# Editing a minibinder against a bacterial sterol carrier family protein

The target was a sterol carrier family protein from bacteria.

Target sequence: MNEVIKTAIHALEEKLPNGFDGSVKFEIENEGSVIVNETGCSESSDEADCTLTADKETFQDIMSGDLNSTAAFMQGKLKVDGDMGMAMRLASILA

Starting binder sequence: SEEEARELEQDFLEAIREMRKRGVPQEQIKQMRKIYREVEENGAGEATIRRVRRFFRKVLERLR

The predicted pose of the binder on its target:
């Protein structure tokens, strides 16, 4: 498992200790993918109801609180595909 | 442009109307309003307006 992916999983588990009601895939460009769902967070390339795509620096900045995920989307640094309502719920939780 | 800003507002209001009609939770409506306010407050460029309009239209598609 890639160190970037391992760090992302750890950060997501801290933000979502009880998992997430839905399925969201985080595609970290050139590193891999992570899925959060009701059972928690794991490295996976499976389909999810919502896919968020960004480079590793953007994800790291979002998880550290240095970059708001809505701002990242507005700047074109974060792409959102699939269930937009799920994305909005996740953004509210991560804020 | 003023035309693009007007079209963005139309997309926003239509999306909000449909979200309310379908009983979408208030938290999601609140996030939609936050996105629209940030575009207005920041004097967003055309690329940002296009991204936000696409997002609003996709929300509408899922509700219809």
């Amino acid at each position: 498992m890639n160190e970037v992916i391992k760090t992302a999983i750890h950060a997501l588990e801290e933000k979502l200790p009880n998992g997430f009601d839905g399925s969201v895939k985080f595609e970290i460009e050139n590193e891999g993918s992570v899925i959060v769902n009701e059972t928690g967070c794991s490295e996976s390339s499976d389909e999810a109801d919502c896919t968020l795509t960004a480079d590793k620096e953007t994800f790291q900045d979002i998880m550290s609180g240095d970059l708001n995920s809505t701002a990242a989307f507005m700047q074109g640094k974060l792409k959102v595909d699939g269930d937009m309502g799920m994305a909005m719920r996740l953004a509210s939780i991560l804020a | 442009s003023e035309e693009e800003a007007r079209e963005l507002e139309q997309d926003f209001l239509e999306a909000i109307r449909e979200m309310r009609k379908r009983g979408v939770p208030q938290e999601q409506i609140k996030q939609m309003r936050k996105i629209y306010r940030e575009v207005e407050e920041n004097g967003a460029g055309e690329a940002t307006i296009r991204r936000v309009r696409r997002f609003f239209r996709k929300v509408l598609e899922r509700l219809r």

All structures and effects described here were computed, and none was measured experimentally.

## Step 1: R to H at position 51

Binder R51, in helix 3, had no dependable contacts, because the starting design could not be placed confidently on the target. With histidine there, predicted affinity stayed about level, and the starting design remained the current lead. H51 was modelled against target M88 and R89, but these contacts brought no evident gain.

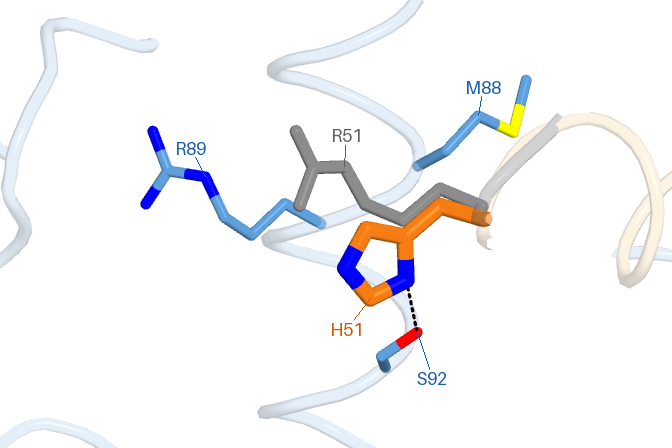
R to H at position 51 with target M88, R89 and S92, the old binder overlaid on the new pose (old side chain gray, new orange, target residues blue). Only one of the repeated predictions is pictured each time, with dashes for its possible hydrogen bonds; the description keeps to bonds found in a majority of the models.

## Step 2: R to K at position 51

Lysine replaced the same unplaced arginine, keeping the positive charge. Predicted affinity hardly moved, and the edit was not kept. The binder's placement remained uncertain.

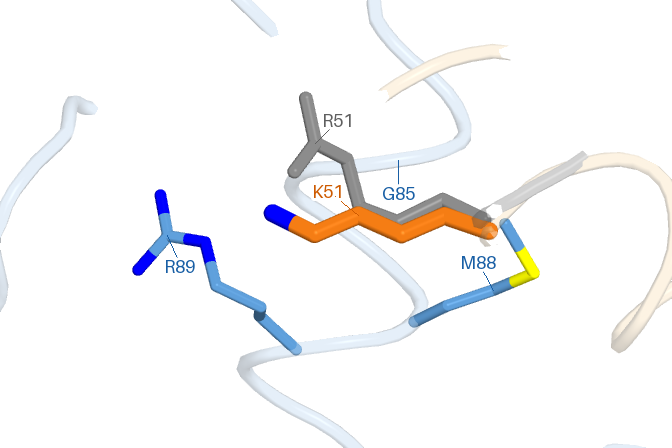
R to K at position 51 with target G85, M88 and R89, the old binder overlaid on the new pose.

## Step 3: R to Q at position 51

Binder R51, still without a known partner, became a neutral, polar glutamine. There was no real change in predicted affinity, so the current lead stood. No reliable pose emerged, and the charge here seemed to matter little in this design.

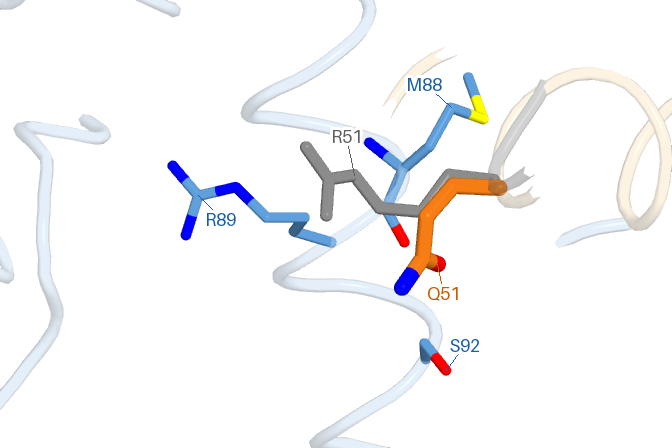
R to Q at position 51 with target M88, R89 and S92, the old binder overlaid on the new pose.

## Step 4: K to E at position 34

This edit reversed the charge of binder K34, a helix 2 residue with no established contacts. Predicted affinity fell, and lysine stayed. The complex was too uncertain to explain the loss.

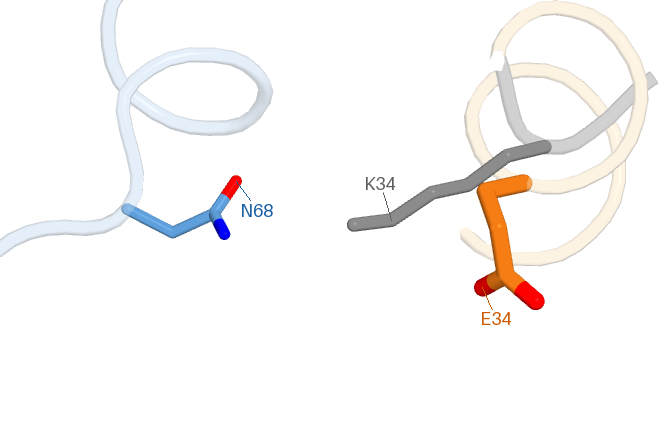
K to E at position 34, shown with target N68.

## Step 5: F to L at position 55

Binder F55 in helix 3, its contacts also undefined, traded its aromatic ring for a smaller branched side chain. The edit lowered predicted affinity and was dropped. Lost hydrophobic surface may have been responsible, but there was no trustworthy pose to check.

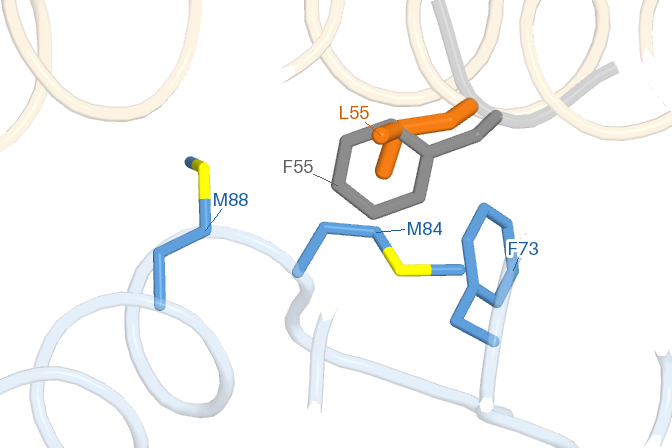
F to L at position 55, shown with target F73, M84 and M88.

## Step 6: R to Y at position 51

Aromatic tyrosine replaced binder R51, which had no settled partner. Predicted affinity was essentially unchanged, and arginine was retained. Like histidine, Y51 lay against target M88 and R89 without apparent benefit.

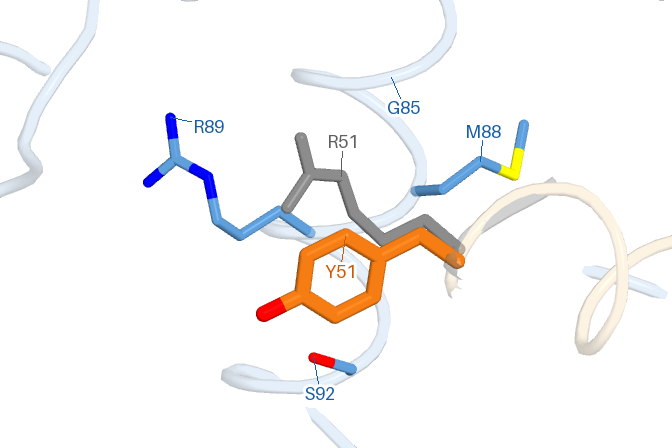
R to Y at position 51 with target G85, M88, R89 and S92, the old binder overlaid on the new pose.

## Step 7: E to L at position 27

In binder helix 2, acidic E27 had no assignable contacts and became hydrophobic leucine. A fall in predicted affinity ruled the edit out. L27 could not be located reliably against the target either, leaving the cause open.

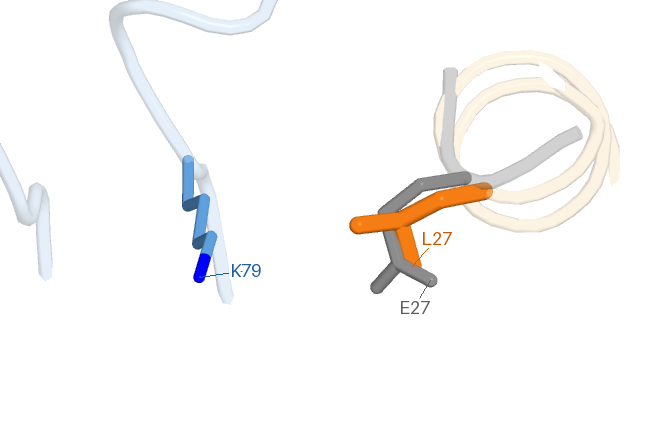
E to L at position 27 with target K79, the old binder overlaid on the new pose.

## Step 8: V to I at position 59

Binder V59 in helix 3, with no defined target neighbors, was lengthened by one carbon. Predicted affinity went down, so the starting design remained the current lead. The pose was still unresolved and offered no explanation.

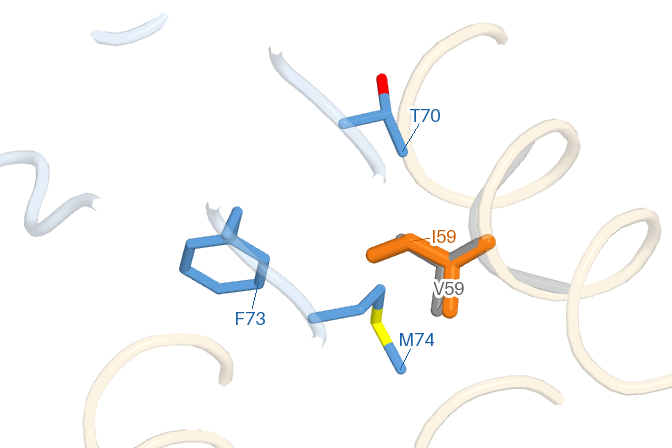
V to I at position 59 with target T70, F73 and M74, the old binder overlaid on the new pose.

## Step 9: V to Y at position 59

The same unplaced valine became tyrosine. Predicted affinity rose, and this design became the current lead. Binder Y59 rested against target M84, G85 and M88 in a pose that could now be assigned. Glycine has no side chain, so a flat ring could probably lie close to it and reach both methionines, which the shorter, branched valine and isoleucine may have been unable to do.

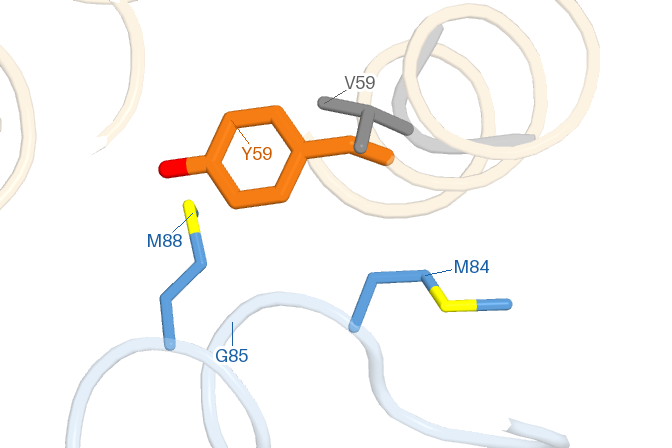
V to Y at position 59, shown with target M84, G85 and M88.

## Step 10: Y to D at position 59

Aspartate replaced binder Y59, which had covered target M84, G85 and M88. Predicted affinity fell steeply, and tyrosine was kept. The variant no longer had a dependable pose. A short, charged side chain was presumably a poor match for this nonpolar patch, being costly to remove from water and offering little surface.

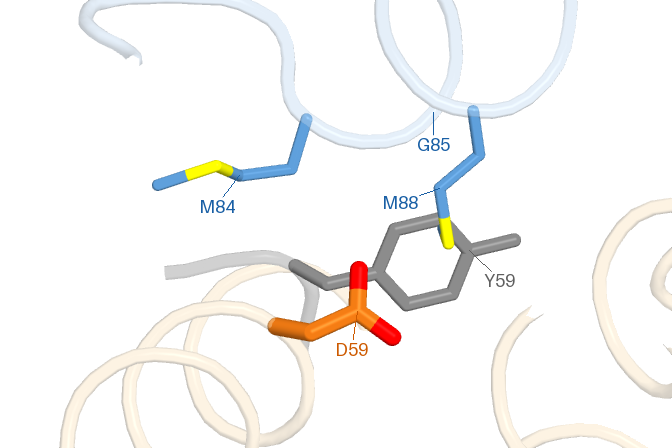
Y to D at position 59, shown with target M84, G85 and M88.

## Step 11: T to W at position 48

Binder T48 in helix 3 touched target M74 and hydrogen-bonded to its backbone. Replacing it with tryptophan caused a large fall in predicted affinity, and the edit was discarded. The binder's placement became uncertain, possibly because the bulky indole could not fit so close to the target.

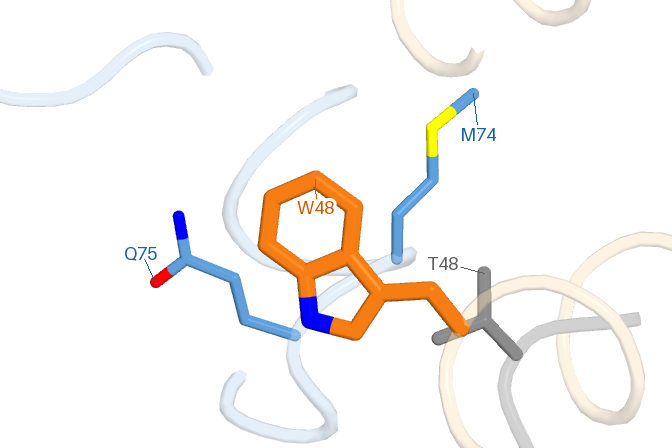
T to W at position 48, shown with target M74 and Q75.

## Step 12: R to Q at position 62

Near the end of helix 3, binder R62 lay against target D83 and formed a salt bridge with it. With glutamine in its place, predicted affinity rose sharply, and the edit joined Y59 in the current lead.

Q62 still touched target D83, also met M84, and hydrogen-bonded to the backbone of G82 and M84. Its amide can both donate and accept hydrogen bonds, which likely suited the exposed backbone where this target loop entered a helix. Those bonds apparently outweighed the lost salt bridge.

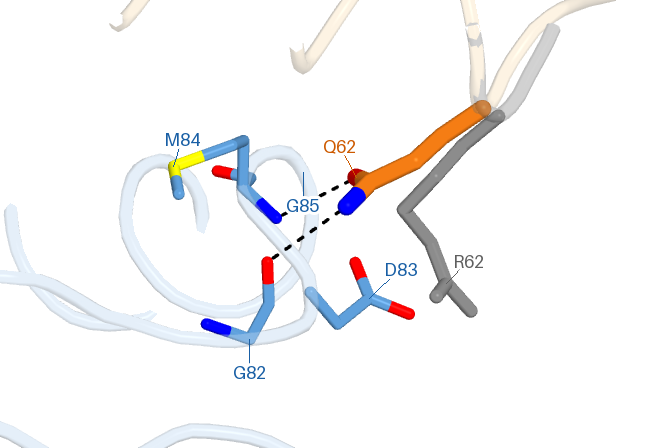
R to Q at position 62, shown with target G82, D83, M84 and G85.

## Step 13: Q to E at position 28

Binder Q28 in helix 2, which leaned on target R89, became negatively charged glutamate. Predicted affinity held about steady, so glutamine stayed. E28 contacted target G85 and R89 and formed a salt bridge with the latter. Competition from water may have offset the attraction between the charges.

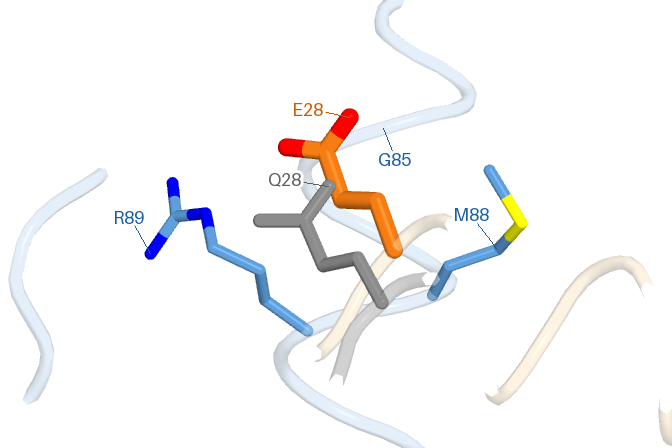
Q to E at position 28, shown with target G85, M88 and R89.

## Step 14: M to A at position 32

Binder M32 in helix 2 sat against target M88 before being cut back to alanine. This made little difference to predicted affinity and was not carried forward. A32 only grazed target M88, while binder Q28 shifted from target R89 to G85. The methionine contact seemed dispensable, perhaps because other binder residues also covered M88.

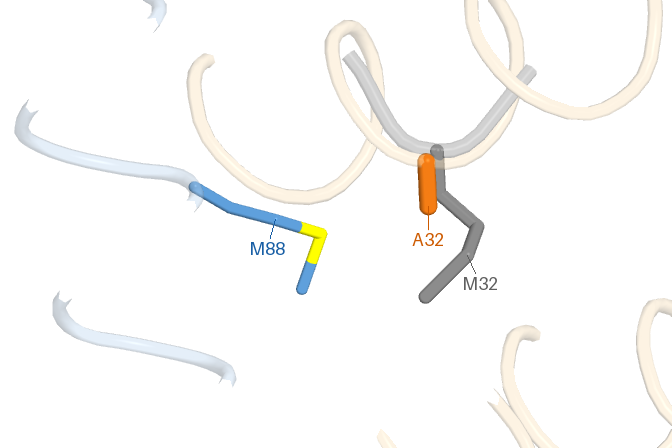
M to A at position 32, shown with target M88.

## Step 15: T to A at position 48

Alanine replaced binder T48, which still touched target M74 and hydrogen-bonded to its backbone. A rise in predicted affinity made this design the current lead.

A48 kept the contact with target M74 but lost the hydrogen bond. In binder helix 2, I35 moved from target M74 to T70, and E38 also gained contact with T70. Together with the tryptophan result, this suggested that space was tight at position 48 and that a smaller side chain let the binder settle more favorably.

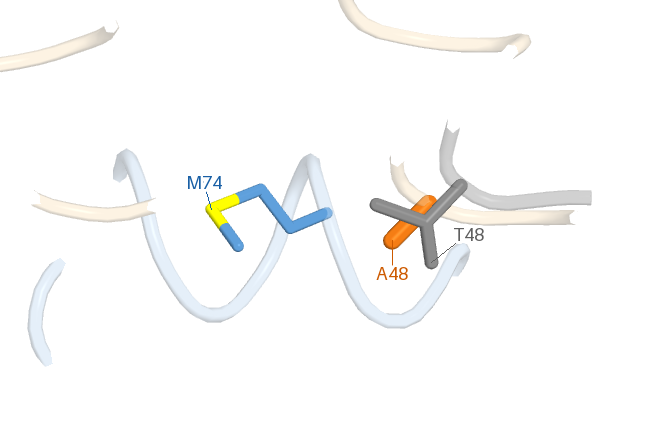
T to A at position 48, shown with target M74.

## Step 16: R to N at position 51

In the current lead, binder R51 lay along target F73 and G76 and hydrogen-bonded to the backbone of M74. Predicted affinity fell when it became asparagine, so arginine was retained. N51 preserved the hydrogen bond and the F73 contact but no longer reached G76, which may explain the loss. The earlier, neutral edits here had been made in a design without a settled pose, where that reach may not have mattered.

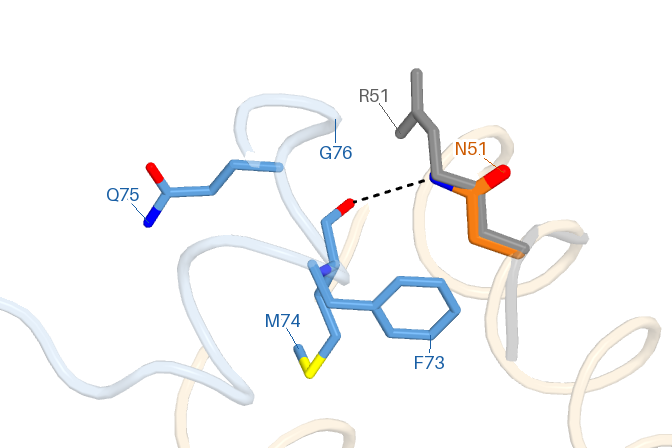
R to N at position 51, shown with target F73, M74, Q75 and G76.

## The final design

The best design overall came from step 15 and carried V to Y at position 59, R to Q at position 62 and T to A at position 48. Its predicted affinity was far above that of the starting design, and its interface was modelled with confidence.

Final binder sequence: SEEEARELEQDFLEAIREMRKRGVPQEQIKQMRKIYREVEENGAGEAAIRRVRRFFRKYLEQLR

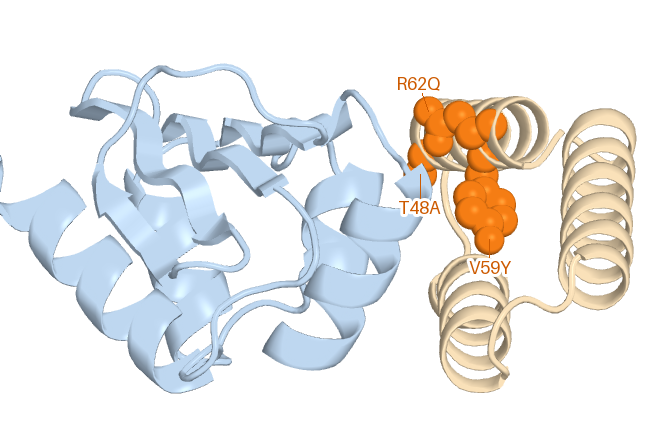
The whole final complex, with the target pale blue, the binder pale orange and the side chains that differ from the start as orange spheres.

## What the predictions favored against this target

The predictions favored a binder that covered the target's hydrophobic surface at F73, M74, M84 and M88 and hydrogen-bonded to nearby backbone. Binder helix 3 held all the retained edits. The preferred side chains were an aromatic tyrosine at 59 over target M84, G85 and M88, a glutamine amide at 62 for the backbone of G82 and M84, and a small alanine at 48 beside M74. A long arginine at 51 was preferred to asparagine. On the same helix, F55 met target F73, M84 and M88, and K58 met M84.

Binder helix 2 supplied the remaining contacts through Q28, Q31, M32, I35, E38 and V39, spanning target T70, M74, M88, R89 and S92. Positions 28 and 32 each tolerated an edit, and the other four were not tested.

The predictions argued most strongly against a bulky residue at 48 and a short, acidic one at 59. They also disfavored L27, E34, L55 and I59 in the binder, though only in the poorly placed starting design. Salt bridges were an unreliable guide: adding one to target R89 left predicted affinity level, whereas exchanging the one to target D83 for backbone hydrogen bonds accompanied a large rise.